# Side chains at the strand edges of a Lactobacillus ATPase

A phenylalanine stood out among the mostly aliphatic and polar residues of this site, on a strand of the target, an AAA-type ATPase core domain-containing protein from Lactobacillus. The binder was a 64-residue miniprotein. All structures and binding changes described here came from a computational model judging predicted interfaces, and none was measured.

Target: MSKKDTVIFELSRGMQQIIAICCALISKPKFLVLDEPTLGLDIEAVETVERILKTLASEGVAILLTTHELAFAQRIADQILLIKKGRLIYSGSKADCLDKFNQEKFITVQFSQALSNNQRAVLESIAKIISINNTTYQLVLSNRKNLSHLLKFLTQFKLMDLKTKNKGLNEVVDFYMKGKNEDGSIKSGISA

Starting binder: MKYPFYLTKHGKFIQELLEKILDENPGISPSEFLDEIIKRFPKYLEENGDKFEDAILAVIRPKN

The predicted pose of the binder on its target:
């Protein structure tokens, strides 16, 4: 016992946090409330905390935690609450939050060679071009009906790559926590 | 601490709310406890929000 106590003082921050969580579990609680449980932890320690929390939830434990680590929250949360300036600005399922913010489709296309001005004009009639880097175009589709139209247009070219991106919790939280543009539109910061 | 919470700075802010729910609802289920927190949180913030830092609360529901 005394040697274990000495070793605990020498343990990494991740091990200390895991031990603290385990100590809280000795009473076999039905409810677990944690404040920043992954703060300052390395990747392996975060993964261990995640596994512990998921296991506890599978055993019927209710868990409420605070975090500013959005990748962690996105991996484990069923619901999120966002608090800004002392006010609750969002409360709901994580899935519904992400679905609400993924109405637009973000697409990155890399062509084998640059489009002509005429070809670019046709592309712009289908999707909004938000940036061009060499032969790589970043596009936004506001209307999902246009996805098939875009794909048919793209079959005319040799493509080197085609990717889609959905907004993650990071982007959604940035929107709520940083606020909207002056006119209520969403800020466009996708050029990189 | 009256209940088995692991709390630090942010958790201490809401500790009174959590204890009130448990006192008023002996035997409350884990899922019902989360429901009560979510239900009461807006009013709690109206009354106490000056002291609450910007935060993300993650709710992990029991699966069993």
């Amino acid at each position: 016992m005394s040697k274990k106590d000495t070793v605990i003082f020498e343990l990494s921050r991740g091990m200390q946090q895991i031990i603290a969580i385990c100590c809280a579990l000795i009473s076999k609680p039905k409810f677990l409330v944690l404040d920043e449980p992954t703060l300052g932890l390395d990747i392996e320690a975060v993964e261990t905390v995640e596994r512990i929390l998921k296991t506890l939830a599978s055993e019927g434990v209710a868990i409420l935690l605070t975090t500013h680590e959005l990748a962690f929250a996105q991996r484990i949360a069923d619901q999120i609450l966002l608090i800004k300036k002392g006010r609750l600005i969002y409360s709901g399922s994580k899935a519904d939050c992400l679905d609400k913010f993924n109405q637009e489709k973000f697409i990155t296309v890399q062509f084998s060679q640059a489009l002509s001005n005429n070809q670019r004009a046709v592309l712009e009639s289908i999707a909004k071009i938000i940036s061009i880097n060499n032969t790589t175009y970043q596009l936004v589709l506001s209307n999902r009906k246009n996805l098939s139209h875009l794909l048919k247009f793209l079959t005319q070219f040799k493509l080197m790559d085609l990717k889609t991106k959905n907004k993650g919790l990071n982007e959604v939280v940035d929107f709520y926590m940083k606020g909207k543009n002056e006119d209520g539109s969403i800020k466009s910061g996708i050029s990189a | 601490m009256k209940y088995p919470f692991y709390l630090t700075k942010h958790g201490k802010f809401i500790q009174e709310l959590l204890e009130k729910i448990l006192d008023e609802n002996p035997g409350i289920s884990p899922s019902e406890f989360l429901d009560e927190i979510i239900k009461r949180f807006p009013k709690y913030l109206e009354e106490n929000g000056d002291k609450f830092e910007d935060a993300i609360l993650a709710v992990i529901r029991p699966k069993n």

That phenylalanine was target F31. The binder's first strand paired with the target strand carrying it, while its second strand ran between target I63–T67 and D78–I83. Two binder helices lay over the neighbouring hydrophobic side chains. Each variant was built on, and compared with, the best design so far, called the parent.

## 1. S29→K + P42→A

With S29→K + P42→A, the binder's predicted affinity fell sharply. Binder P42, in the second helix, had rested against target L88, which the smaller alanine only grazed. In the preceding loop, S29 had brushed target F31, whereas lysine found no stable partner. Thinner hydrophobic cover may explain the decline, though the two substitutions could not be separated.

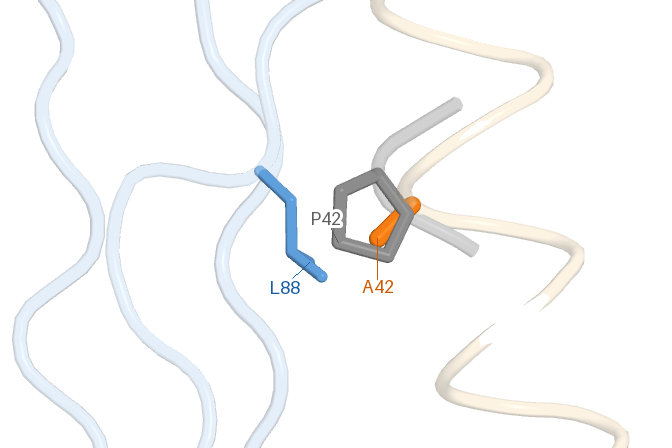
P42→A beside target L88, with the old side chain gray, the new one orange and target residues blue. In every panel, a dashed line is a polar contact in that particular model; the text counts only contacts that most of the models share.

## 2. T8→K + I56→Y

For T8→K + I56→Y, computed affinity declined. Binder T8, in a loop, had hydrogen-bonded to target D35. Lysine bonded to it through the backbone and brought its positive charge near target R13, a plausible source of repulsion. On the second strand, tyrosine kept the isoleucine's contacts with target L70, L82 and V173 and added T67 and H68, but the pair still fared worse.

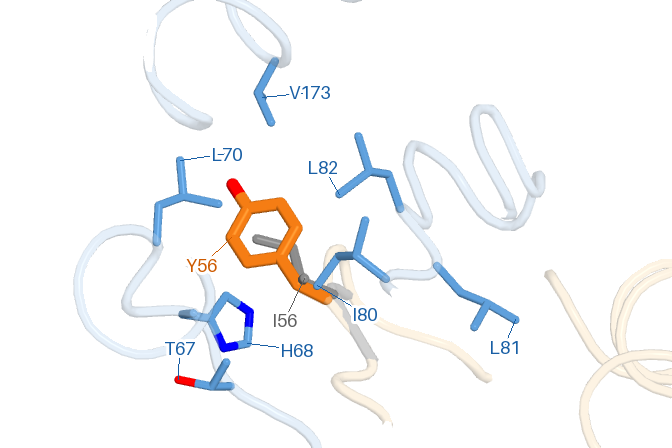
I56→Y among target T67, H68, L70, L82 and V173.

## 3. Y6→L + P30→D + A58→V

The Y6→L + P30→D + A58→V variant was predicted to lose much affinity. On the first strand, leucine lost the tyrosine's packing against target A20 and L34 and its backbone bond to V33. Aspartate, at the start of the second helix, traded proline's nonpolar contacts with target F31 and A62 for K30. Valine on the second strand reached further than alanine, adding target A73, I76 and A77 to L65, so the losses seemed to lie elsewhere.

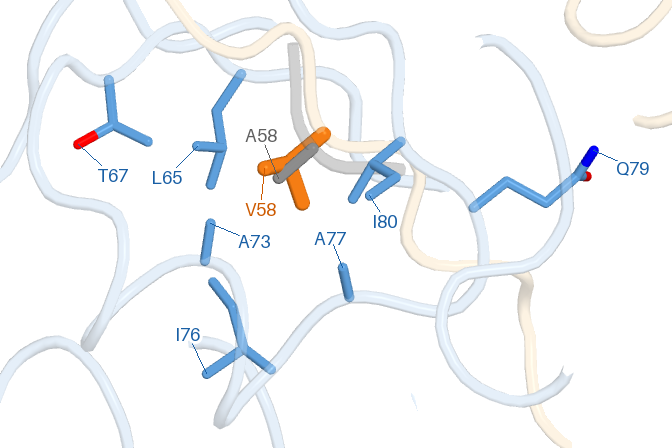
A58→V facing target L65, A73, I76 and A77.

## 4. I28→L + R61→I

I28→L + R61→I came out a heavy loser for predicted binding. Binder R61, just beyond the second strand, had hydrogen-bonded to target Q79. Isoleucine kept the backbone bond to target D78, but its hydrocarbon side chain could only lean on Q79. The loop residue at binder 28 also lost its slight touch on target F31. The missing polar bond may have contributed.

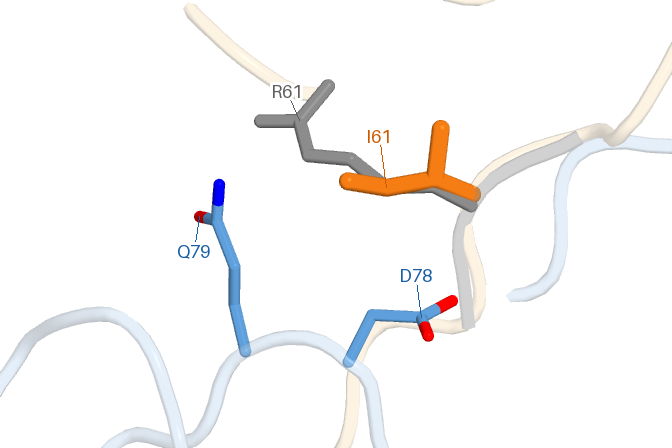
R61→I next to target D78 and Q79.

## 5. L45→M + L57→Y + P62→Y

Relative to the parent, L45→M + L57→Y + P62→Y probably bound worse, according to the model. Methionine preserved the second helix's contacts with target I83 and L88, and Y57 kept the leucine's partners while adding packing on target L81. The larger change was in the tail. Y62 left target G60 and A62 for A57 and S58, which binder K63 no longer touched, suggesting that the ring had displaced its neighbour.

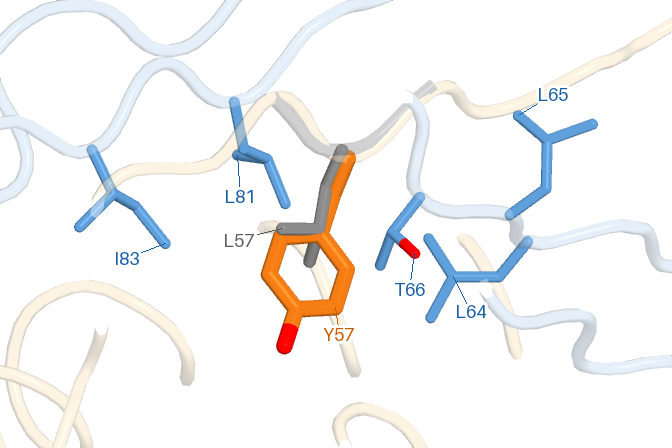
L57→Y among target L64, T66, L81 and I83.

## 6. P4→A + A58→V

With P4→A + A58→V, predicted affinity rose, and this variant became the parent. Proline has no amide hydrogen to donate, which limits strand pairing. Alanine at binder 4 formed backbone bonds with target F31 and V33 and packed against A24 as well as P29, while binder K2 now paired with target K30 and F31.

Valine, a good strand former, again filled the space by target L65, A73, I76 and A77. Longer pairing and fuller packing were both plausible benefits, although neither substitution was tested alone.

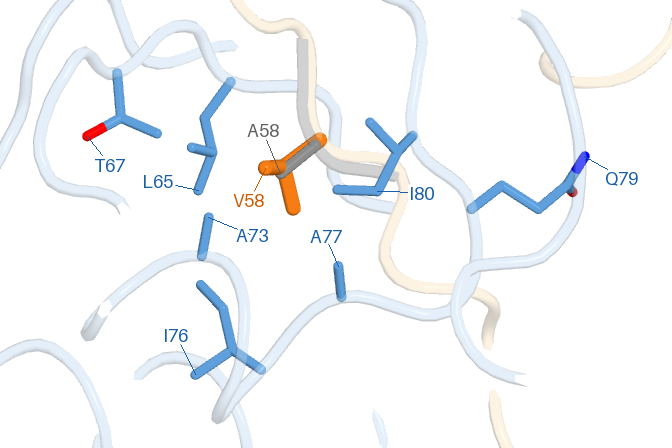
A58→V with target L65, A73, I76 and A77 around it.

## 7. F5→V + Y6→L + F41→L

For F5→V + Y6→L + F41→L, modelled affinity improved, and all three were carried forward in the new parent. V5 kept the phenylalanine's contact with target V33. L6 gave up the tyrosine's hydrogen bond to target Q17 but packed against A20, I21 and L34, with its backbone pairing intact. In the second helix, L41 made little contact, while binder I38 picked up target L81.

Y6→L had lost its grip in variant 3. Here the longer pairing that came with A4 may have held the leucine in place.

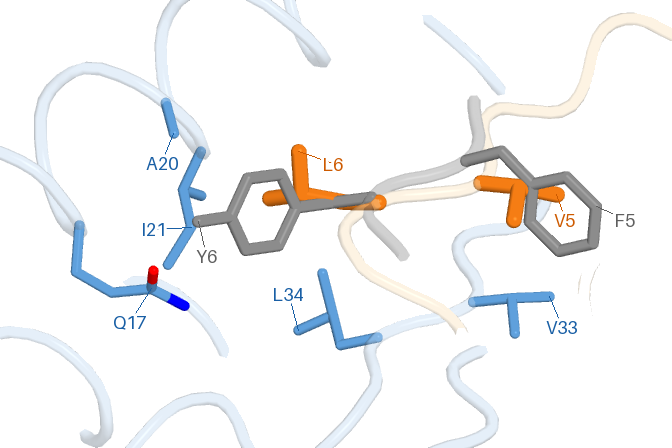
Y6→L and F5→V near target Q17, A20, I21, V33 and L34.

## 8. K2→P + T8→G

The K2→P + T8→G variant was expected to keep the parent's affinity, and was not adopted. Near the binder's N-terminus, proline lost the backbone bond to target F31 but kept the one to K30 and packed against P29 and K30. Glycine replaced threonine's packing on target D35 with a backbone bond. These exchanges may have balanced out.

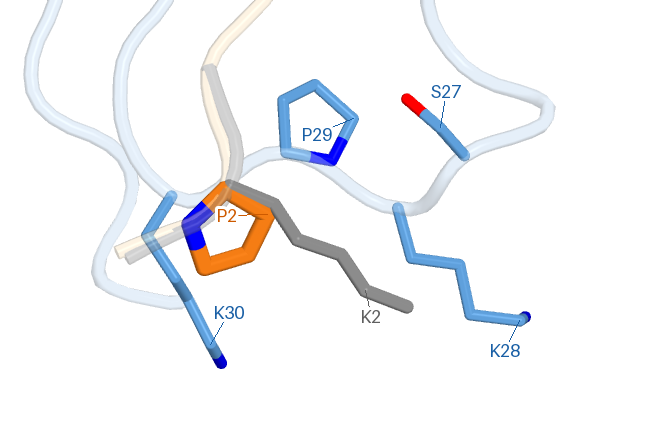
K2→P alongside target P29 and K30.

## 9. K9→L + F33→M

K9→L + F33→M was neutral for predicted binding, so the parent stayed. Binder 9, in a loop, bonded to target D35 through its backbone, which leucine did as well as lysine. In the second helix, methionine took over the phenylalanine's contact with target F31, suggesting that this spot did not require an aromatic partner.

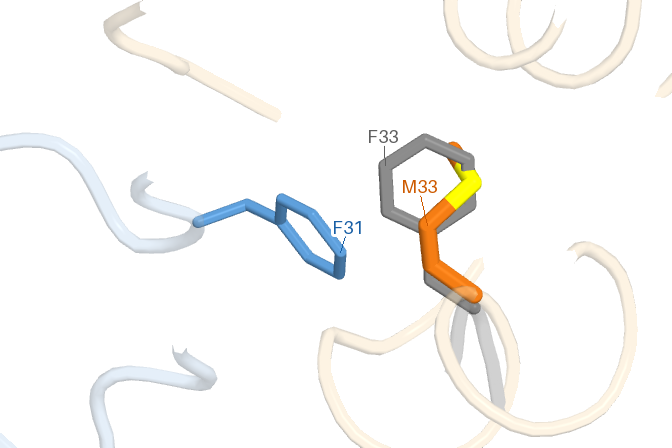
F33→M against target F31.

## 10. L7→T + A55→R + I60→V

Relative to the parent, L7→T + A55→R + I60→V was computed to bind about the same, and was set aside. The loop residue at binder 7 hardly reached target D35 in either form. On the second strand, R55 gained a salt bridge to target D35 and packing on T66, while the shorter V60 kept target I63 and I76 but lost L53. Gain and loss may have cancelled, or both may have been small.

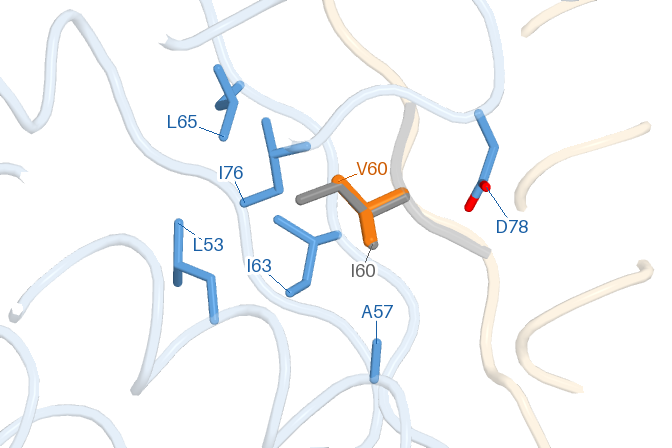
I60→V near target L53, I63 and I76.

## 11. L18→V + I38→V + L57→V

With L18→V + I38→V + L57→V, expected affinity fell. The helical residues V18 and V38 still touched target F31 and L81 respectively, though binder I37 came away from F31. On the second strand, V57 kept target L64 and gained packing on L81 but lost T66 and I83. Shortening three side chains together may have loosened the packing, and valine also suits helices less well than leucine.

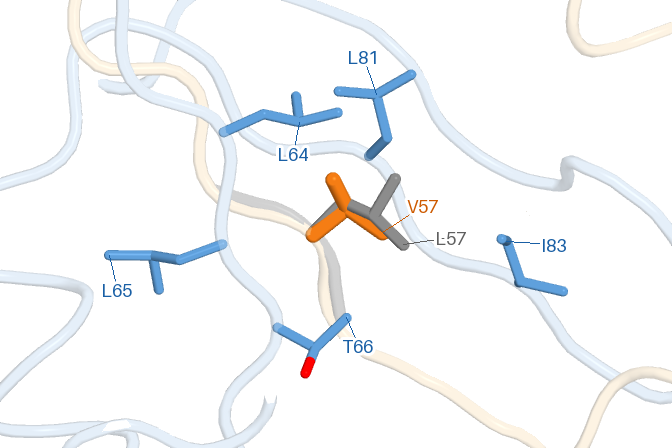
L57→V amid target L64, T66, L81 and I83.

## 12. L6→I + F33→L

For L6→I + F33→L, predicted affinity held steady, and the parent was retained. Isoleucine preserved the first strand's pairing and its contacts with target I21 and L34, exchanging A20 for A24. Leucine at binder 33 still met target F31. Both positions appeared to accept more than one hydrophobic shape.

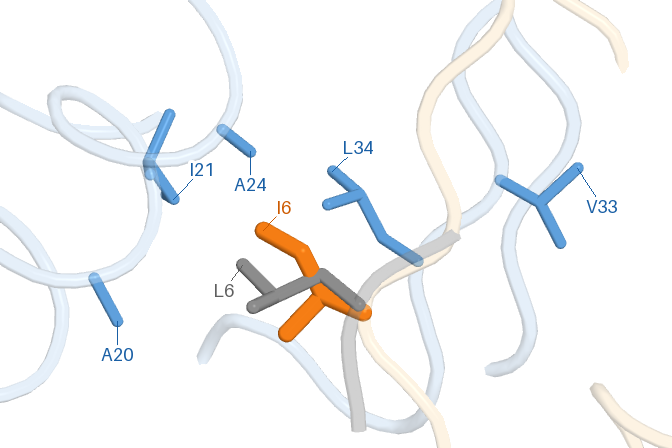
L6→I beside target A20, I21, A24 and L34.

## 13. L18→F + E53→A

The L18→F + E53→A variant was modelled as matching the parent's affinity, and went no further. The larger ring in the first helix reached target V33 as well as F31, with no evident reward. The loop residue at binder 53 only skimmed target I83, whether glutamate or alanine.

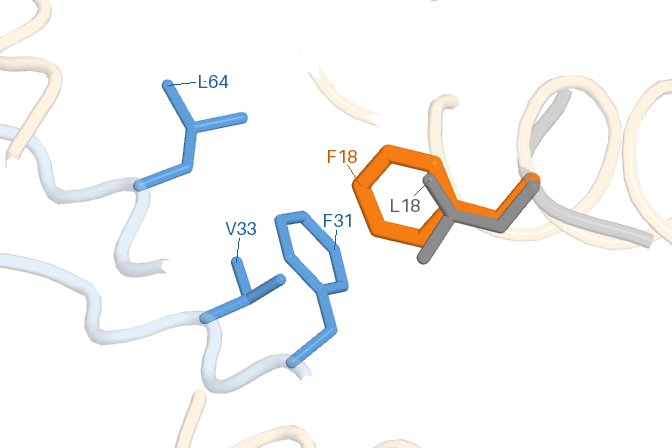
L18→F near target F31 and V33.

## 14. Y3→W + P42→I + A55→N

Y3→W + P42→I + A55→N lost badly in predicted binding. The substituted residues' own contacts did not explain this: W3 still lay against target F31, I42 added target S91 to L88, and N55 kept the backbone bond to target I83. However, binder I38 lost target L81, and binder L45 lost target R87 and L88, so the second helix may have shifted.

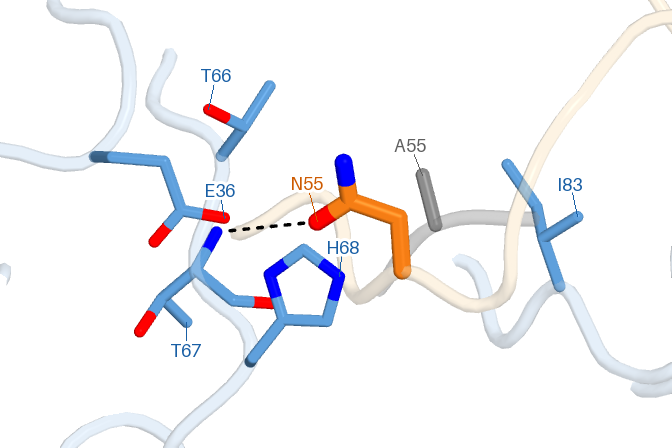
A55→N near target T66, H68 and I83.

## 15. L45→H + V59→K + R61→Q

Relative to the parent, L45→H + V59→K + R61→Q was predicted to bind far worse. Binder L45 had covered target I83, R87 and L88, whereas the more polar histidine touched only G86. On the second strand, K59 gained a hydrogen bond to target Q79, while Q61 lost the one arginine had made. Uncovering the hydrophobic patch was a likely cost.

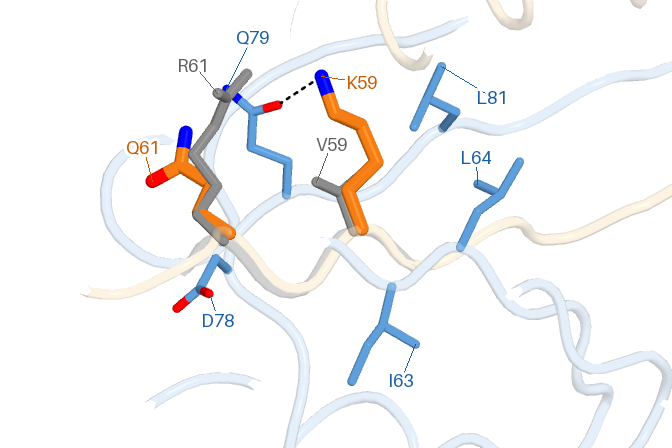
V59→K and R61→Q by target D78 and Q79.

## 16. L34→F + P62→V + K63→E

With L34→F + P62→V + K63→E, computed affinity dropped steeply. In the tail, binder K63 had formed a salt bridge with target D78, a backbone bond with A57, and packing on A57 and S58. Glutamate held none of these, plausibly because D78 repelled it. V62 also lost target A62, while F34 in the second helix added target I63 to the leucine's contacts.

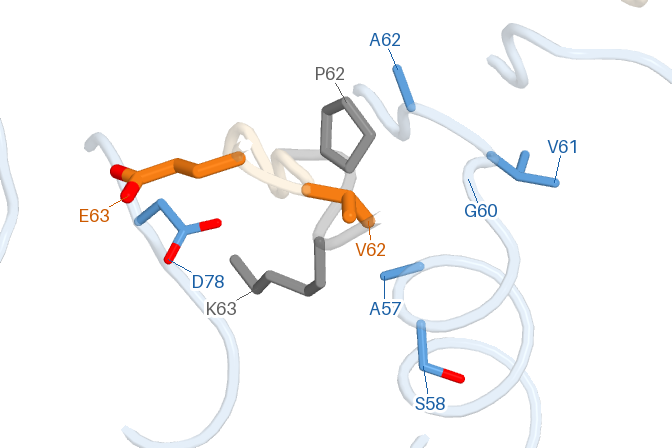
P62→V and K63→E near target A57, S58, G60, A62 and D78.

## 17. L6→I + L57→V

For L6→I + L57→V, modelled affinity was about unchanged, and the parent stood. I6 packed against target I21, A24, L32 and L34, and V57 again traded packing on target T66 and I83 for L81. Since L6→I had also been part of a neutral variant earlier, V57 seemed tolerable. That pointed tentatively to the helix substitutions, or their combination with V57, as the problem in variant 11.

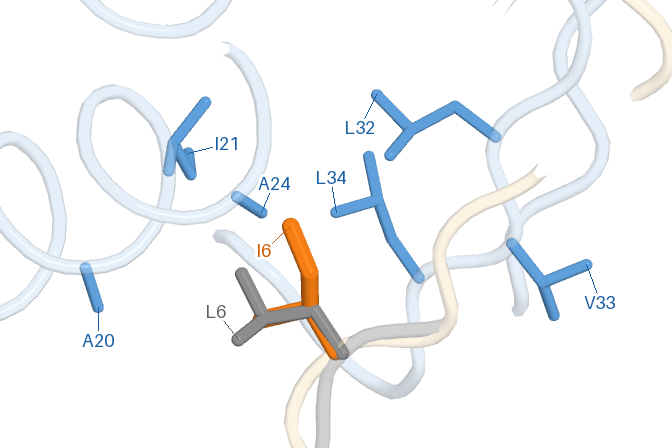
L6→I among target I21, A24, L32 and L34.

## 18. L7→Y + L45→R

The L7→Y + L45→R variant was predicted to lose affinity. Tyrosine, like the leucine before it, scarcely touched target D35. Arginine at binder 45 kept target I83 but lost R87 and L88. A charged side chain probably suited this hydrophobic patch poorly, especially beside another arginine.

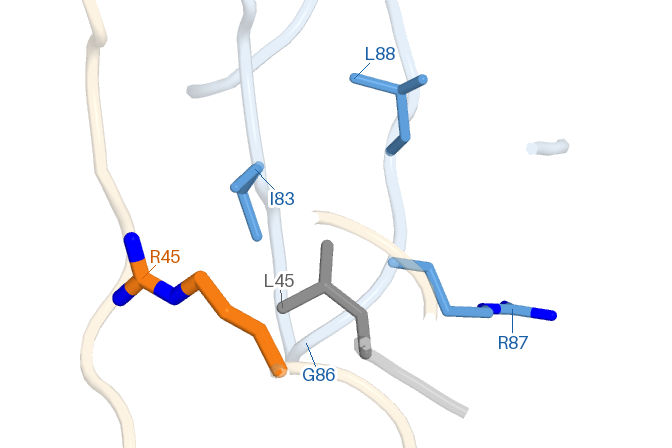
L45→R near target I83, R87 and L88.

## What the target wanted

The best design was variant 7, carrying P4→A + F5→V + Y6→L + F41→L + A58→V. It was predicted to bind better than the start, with a confidently modelled interface.

Final binder: MKYAVLLTKHGKFIQELLEKILDENPGISPSEFLDEIIKRLPKYLEENGDKFEDAILVVIRPKN

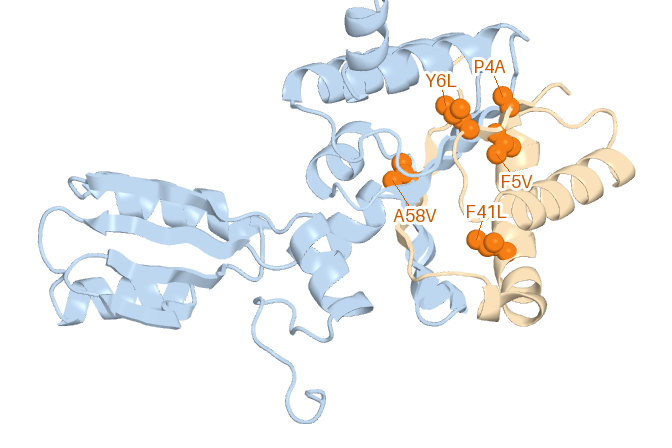
The final complex, with the target pale blue, the binder pale orange and side chains that differ from the start as orange spheres.

The predictions favored backbone pairing along both binder strands, with a small residue able to donate a hydrogen bond at position 4. They favored aliphatic side chains between the target's strands and helices: leucine or isoleucine at binder 6, facing target I21 and L34, and valine at binder 58, facing target L65, A73, I76 and A77. Target F31 accepted several hydrophobic partners at binder 18 and 33, while target I83 and L88 were best covered by binder P42 and L45. In the tail, the favored designs kept P62, with R61 and K63 engaging target Q79 and D78.

The changes to avoid, with the caution that each came in combination, were polar or charged residues at binder 45, lysine at 8 near target R13, an acid at 30 or 63, replacement of P42, R61 or P62, and shortening several packed side chains at once.